Biochemist: The target is a DUF86 domain-containing protein from Alphaproteobacteria: MVRDARPVATEILTRIEKLKRLRSAGPLDVSIGSDTRDIVERCIEVISEASRRLPEGLKAQHPEVPWRNVADIGNVLRHHYDGVIEPVLTDVVLYQIDVLERAVQRILLDLNRE

The starting nanobody, numbered sequentially along its chain, is: QVQLVESGGGLVQAGGSLRLSCAASGFTSRILTMAWYRQAPGKEREWVAAIHVSGGTTRYADSVKGRFTISRDNAKNTVYLQMNSLKPEDTAVYYCNVLAPSEGGSYKSYWGQGTQVTVSA

The two are predicted to dock like this:
């Protein structure tokens, strides 16, 4: 058992909570140069990096999450510039983070029972 | 089976106009962005213009602002590039690009085969 998986899971949840607060605050403005875009991009990158550090055994228990795609989202964002990628940022925040949140919450609960 | 078919390329004199079309078919999920890229001989492919399917927002590379217009026919999943005031440096193969969620929750770019635009002096 990797003993540092709790901080990794917590970091993912902390960043998801920030994205959920932005989603709830109104229309999501992810245009180039906006403060909201900078926050969204940073949160997604941190989530992606942290997901790569989660133990494979824990991720295997949650096949409903596309873990390989979560790990690769930073490359998707960096390969498209200048307004092509804006709808992906919005789509992630609106439609993709809830499945990940539920899985990581379960992972953290399981780790706390050990 | 995803297909992107470009058309409308050709030879035109500097200062002239062309209209490119790209018909997109076979997508099972929503399209997020439709875009045009171009690649001149010996150069890297570069982005030209994009249209966001939701909301219709358009974005342009600085080199084409004011001369090119991207638009979309919602009913047909067809994107257009109206190219006005063409210059010899616009000579390139123009590629249609679609960015969409793929099966498995990823985001993927799909590319057409390209259409040649040649602008003579």

Structural biologist: All structures and binding effects here are computed, not measured.

Biochemist: The first trial edits the nanobody with Arg30Asn and Ala50Leu. What do the original residues touch?

Structural biologist: Arg30, in CDR1, forms a salt bridge with the target's Asp91 and lies against Tyr95; Ala50, in CDR2, meets target Val84. The pair is expected to reduce affinity greatly, and no reliable pose emerges. Asparagine lacks arginine's charge and leucine may crowd Val84; either could be responsible.

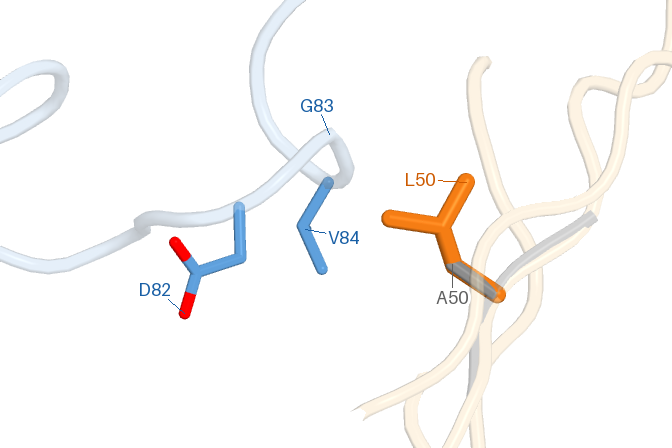
Ala50Leu, laid onto the parent's pose, near target Gly83 and Val84, with the old side chain gray, the new orange and the target blue. These views use one predicted model apiece and draw its polar contacts as dashes; only those that persist from model to model count as bonds in the text.

Biochemist: What about Leu99Ile with Tyr107Thr, in CDR3?

Structural biologist: Leu99 contacts target Val84, Ile85 and Val88. Tyr107 covers target Ile73, Val88, Asp91 and Val92, and hydrogen-bonds to Asp91. This variant falls far behind in the prediction, its placement uncertain. Threonine is probably too small for that largely hydrophobic patch, and isoleucine's different branching may fit poorly.

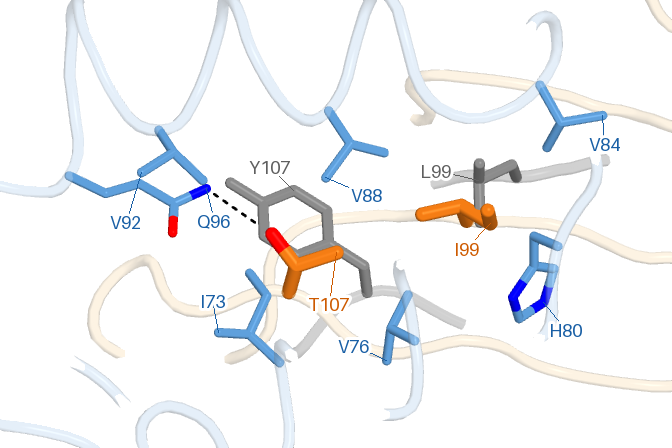
Tyr107Thr and Leu99Ile near target Ile73, Val84, Val88 and Val92.

Biochemist: And Arg30Trp with Arg59Tyr?

Structural biologist: Like Arg30 at target Asp91, CDR2's Arg59 makes a salt bridge, with target Glu86; it also touches Gly83. The edits are predicted to impair binding severely, leaving no dependable pose. Removing two positive charges from an acidic surface is a plausible cause.

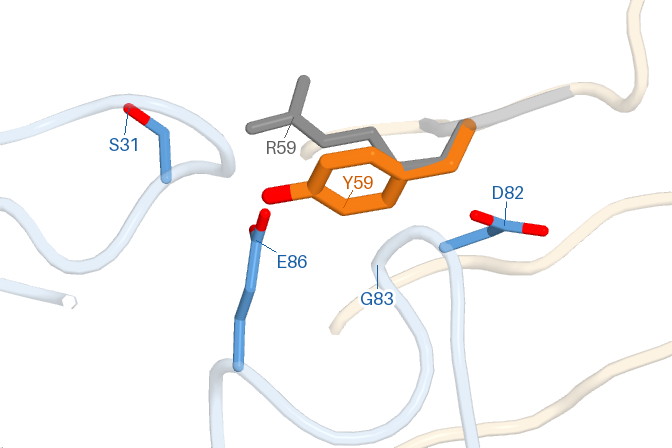
Arg59Tyr, laid onto the parent's pose, near target Gly83 and Glu86.

Biochemist: How does Leu32Ser with Arg59His fare?

Structural biologist: CDR1's Leu32 rests on target Pro87, Val88 and Asp91, while Arg59 pairs with Glu86. The combination is expected to hurt badly, and the docking is unresolved. Serine offers little hydrophobic surface, and histidine, shorter and mostly neutral, probably cannot replace arginine.

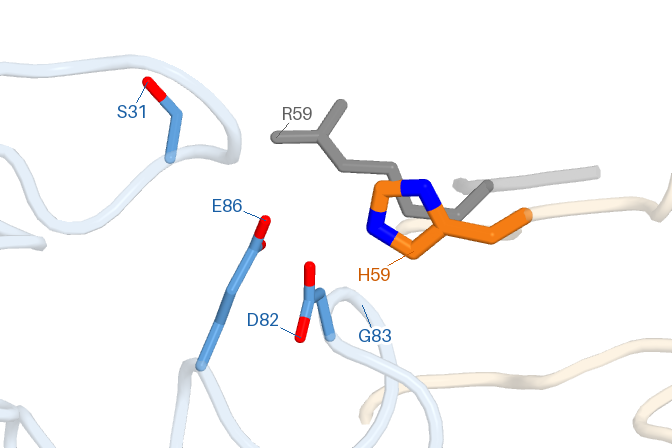
Arg59His near target Gly83 and Glu86.

Biochemist: Next, Leu32Val with Val53Thr?

Structural biologist: Leu32 sits at target Pro87, Val88 and Asp91; CDR2's Val53 has no consistent partner. The prediction puts this variant behind. Val32 only grazes Pro87, and Thr53 stays unengaged. The Arg30 salt bridge disappears, and framework Trp47 trades target Val84 for Ile32 and Gly83. Valine may be too short to hold the original seating.

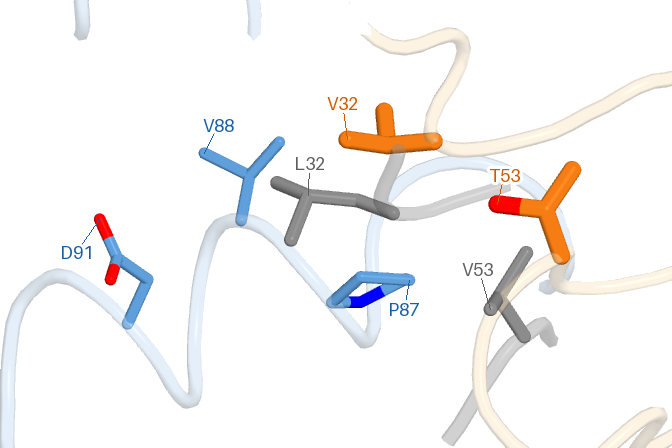
Leu32Val and Val53Thr with target Pro87, Val88 and Asp91.

Biochemist: What happens with Thr33Asn and Tyr107Phe?

Structural biologist: CDR1's Thr33 touches target Val84 and hydrogen-bonds to its backbone; Tyr107 bonds to target Asp91. A large drop in affinity is predicted, without a trustworthy pose. Phenylalanine lacks the bonding hydroxyl and asparagine lacks threonine's methyl, so both contacts may suffer.

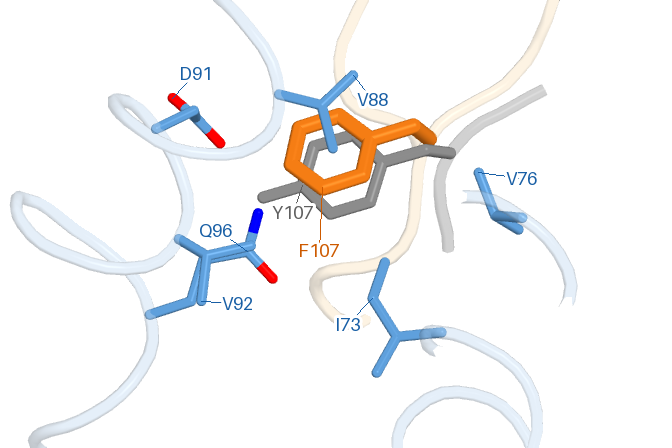
Tyr107Phe near target Ile73, Val88, Asp91 and Val92.

Biochemist: Then Leu32Arg with Tyr107Leu?

Structural biologist: Both original residues contact target Val88 and Asp91. These edits are expected to hurt greatly, and the binder has no convincing placement. Arginine may put charge against nonpolar surface, while leucine gives up tyrosine's ring and hydroxyl.

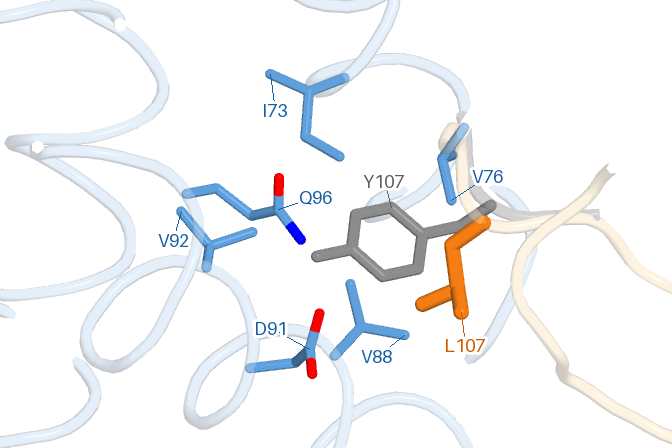
Tyr107Leu, laid onto the parent's pose, near target Val88 and Asp91.

Biochemist: And Leu32His with Gly105Asn?

Structural biologist: Leu32 leans on target Pro87, Val88 and Asp91; CDR3's Gly105 brushes target Pro66 and Asn69. The variant comes out far behind in the prediction, with its pose in doubt. Histidine may suit leucine's site poorly, or the loop may need glycine's flexibility.

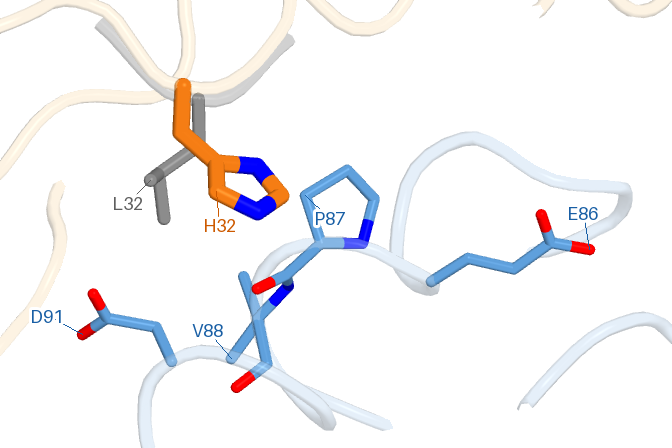
Leu32His, laid onto the parent's pose, near target Pro87, Val88 and Asp91.

Biochemist: How about Thr57Lys with Gly104Asp?

Structural biologist: CDR2's Thr57 has no regular contact, and CDR3's Gly104 hydrogen-bonds through its backbone to target Asn69. Together the edits are expected to enhance affinity, and both enter the parent sequence. Asp104 keeps that bond, Lys57 skims target Ser31, and binder Ser106 loosens from Asn69. These contacts do not explain the gain or single out either edit.

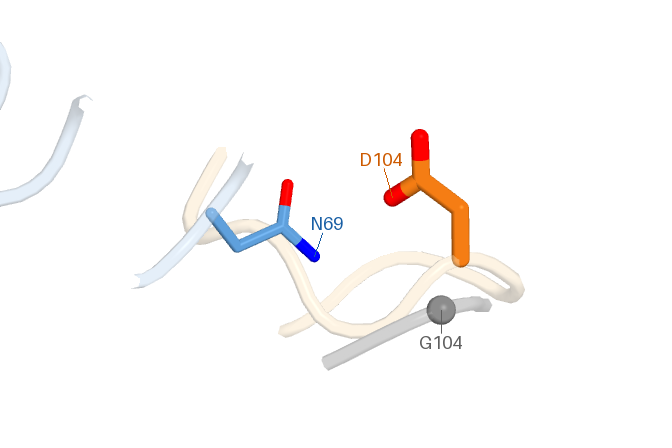
Gly104Asp beside target Asn69.

Biochemist: What do Leu32Met and Ser106Phe do?

Structural biologist: Leu32 contacts target Pro87, Val88 and Asp91, whereas CDR3's Ser106 now just brushes Asn69. The pair is predicted to impair binding. Phe106 lies against target Arg68 and Asn69 and makes a backbone bond to Asn69, but Met32 misses Val88, Tyr107 loses Val92 and Arg30 loses Tyr95. The new contacts apparently cannot repay the lost packing.

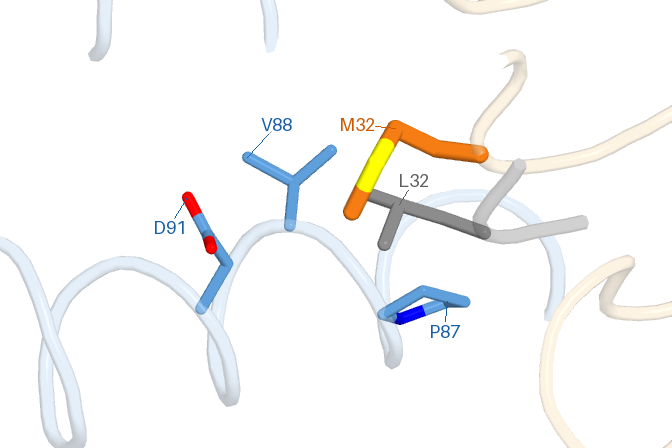
Leu32Met near target Pro87, Val88 and Asp91.

Biochemist: Next come Pro101Arg and Ser109Gln, in CDR3.

Structural biologist: Pro101 has no lasting contact; Ser109 hydrogen-bonds to target His80. This variant comes out ahead in the prediction and becomes the parent sequence. Arg101 forms a salt bridge with target Asp91 and both touches and hydrogen-bonds to Gln96. Gln109 keeps the His80 bond and adds packing there, though Leu32 leaves Asp91. Both longer side chains plausibly help by reaching more of the target.

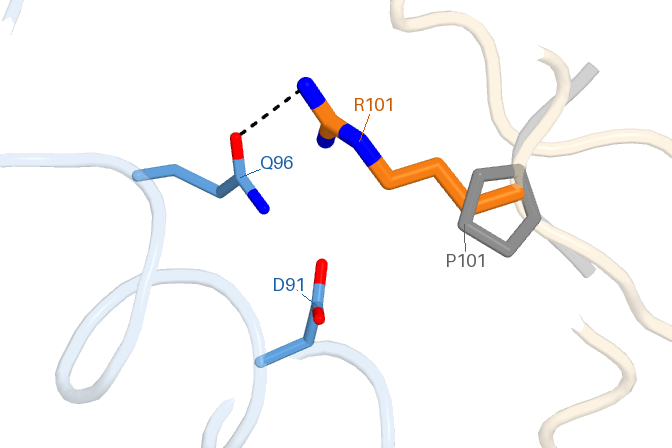
Pro101Arg with target Asp91 and Gln96.

Biochemist: And Thr33Asp with Asp104His?

Structural biologist: Thr33 holds target Val84, and Asp104's backbone bonds to target Asn69. The edits are expected to reduce affinity sharply. His104 retains its bond, but Asp33 leaves Val84 for Pro87. Arg30's salt bridge, Leu32's Val88 contact and His52's bond to target Gly83 also go. A carboxylate probably fits poorly beside Val84, shifting the interface.

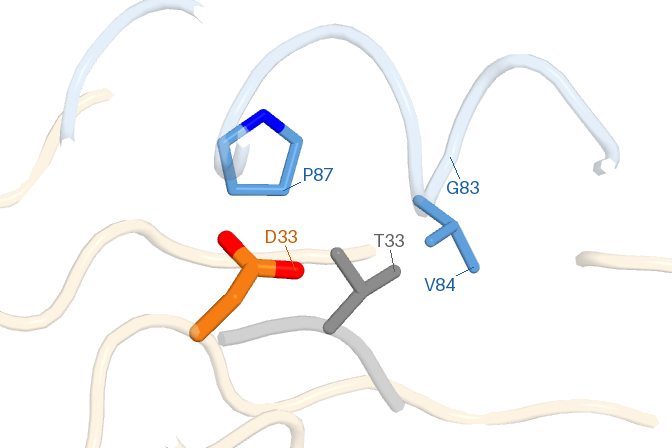
Thr33Asp near target Gly83, Val84 and Pro87.

Biochemist: What about Ala35Thr with Lys108Arg?

Structural biologist: CDR1's Ala35 lightly touches target Val84, and CDR3's Lys108 has no stable contact. The pair is expected to hurt. Thr35 and Arg108 engage no more than their predecessors, while Leu99 loses Val84. That loss may matter, but its cause is unclear.

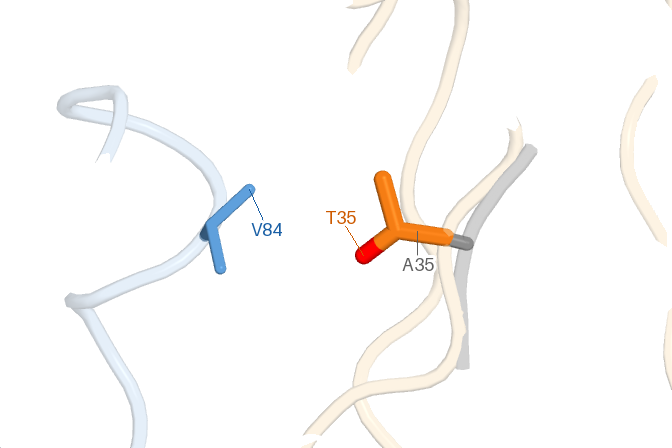
Ala35Thr beside target Val84.

Biochemist: And Ala35Thr with Ser106Gly?

Structural biologist: Ala35 and Ser106 only graze target Val84 and Asn69, respectively. Predicted binding is essentially unchanged, and the parent sequence stays. The replacements touch just as lightly. Thr35 thus seems tolerable, pointing to Lys108Arg in the previous trial, unless Gly106 compensates here.

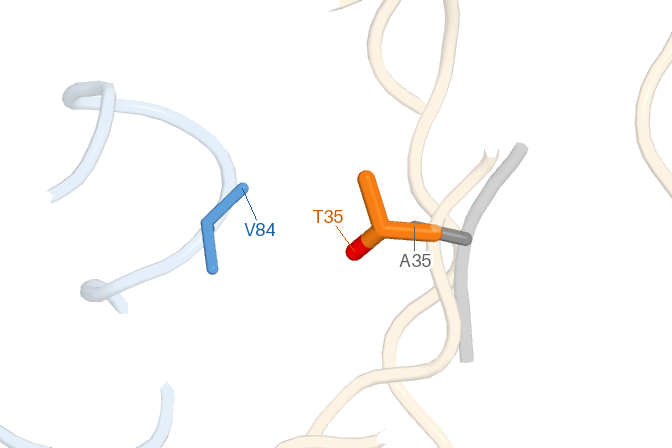
Ala35Thr near target Val84.

Biochemist: How do Thr33Asn and His52Tyr fare?

Structural biologist: Thr33 grips target Val84; CDR2's His52 bonds to the backbone of target Gly83 and contacts Glu86 and Pro87. The prediction leaves this variant far behind. Asn33 takes over the Gly83 bond and touches Pro87, and Tyr52 bonds to Glu86. However, Asn33 and Trp47 are off Val84, and Leu32 is off Val88. New hydrogen bonds seemingly cannot replace that hydrophobic fit.

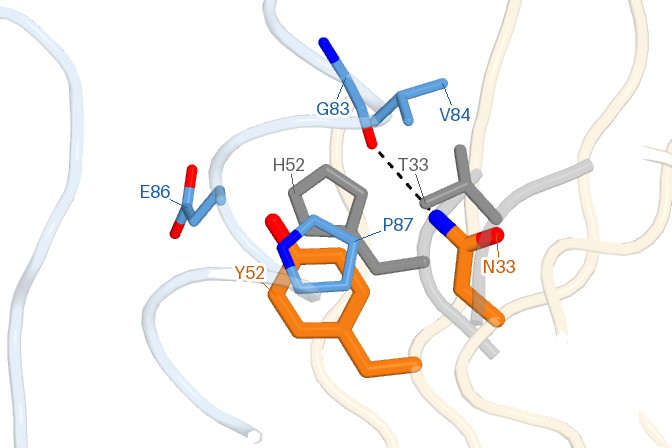
His52Tyr and Thr33Asn near target Gly83, Val84, Glu86 and Pro87.

Biochemist: And Thr33Asp with Arg101Ile?

Structural biologist: Thr33 engages target Val84, and Arg101 engages target Asp91 and Gln96. Binding is predicted to be greatly impaired. Ile101 merely rests on Gln96, without the salt bridge or hydrogen bond. Asp33 moves to Pro87, Leu32 loses Val88, and Trp47 loses Tyr81 and Val84. This recurring shift suggests Thr33 sets the seating, although it is never edited alone.

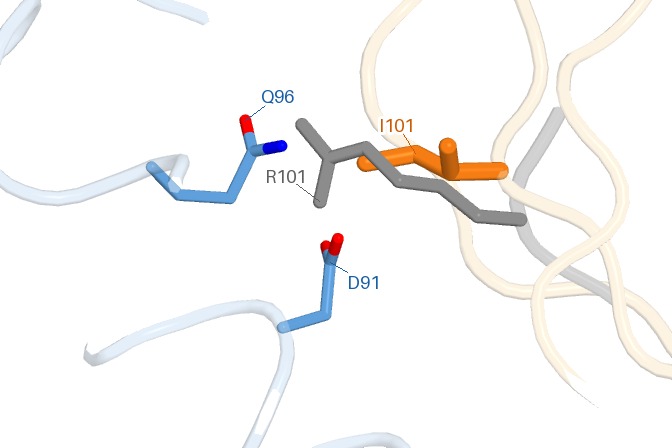
Arg101Ile near target Asp91 and Gln96.

Biochemist: Which design is best overall?

Structural biologist: The one carrying Thr57Lys, Gly104Asp, Pro101Arg and Ser109Gln. It comes out far ahead of the start in the prediction, with moderate confidence in its interface: QVQLVESGGGLVQAGGSLRLSCAASGFTSRILTMAWYRQAPGKEREWVAAIHVSGGKTRYADSVKGRFTISRDNAKNTVYLQMNSLKPEDTAVYYCNVLARSEDGSYKQYWGQGTQVTVSA

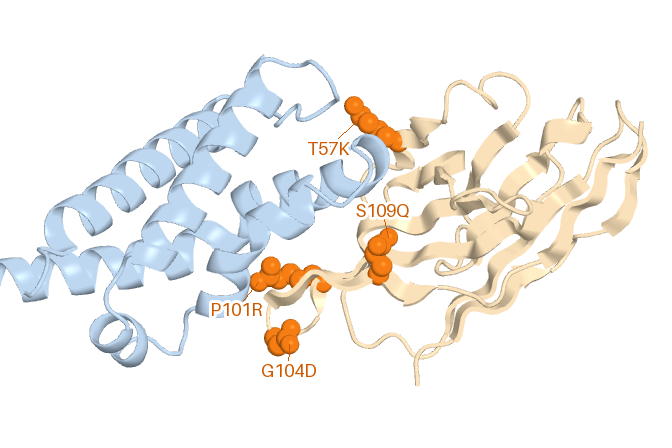
The final complex, target pale blue and binder pale orange, with changed side chains as orange spheres.

Biochemist: What does this target want from a binder?

Structural biologist: The predictions favor a close hydrophobic fit around target Val84, Pro87 and Val88, supplied by the binder's Leu32, Thr33, Trp47, Ala50 and Leu99. Tyr107 extends it to target Ile73 and Val92 while bonding to Asp91. They also favor long, positive side chains facing the acids: Arg30 and Arg101 for target Asp91, and Arg59 for Glu86. Binder Thr33 and His52 bond to the target's backbone at Val84 and Gly83, Gln109 reaches target His80, and the backbone at binder position 104 holds Asn69.

Since every trial pairs edits, individual preferences remain inferences. Still, the predictions argue against removing those arginines, replacing Leu32 or Tyr107, putting aspartate or asparagine at position 33, or trading packing on the target's valines for new contacts elsewhere.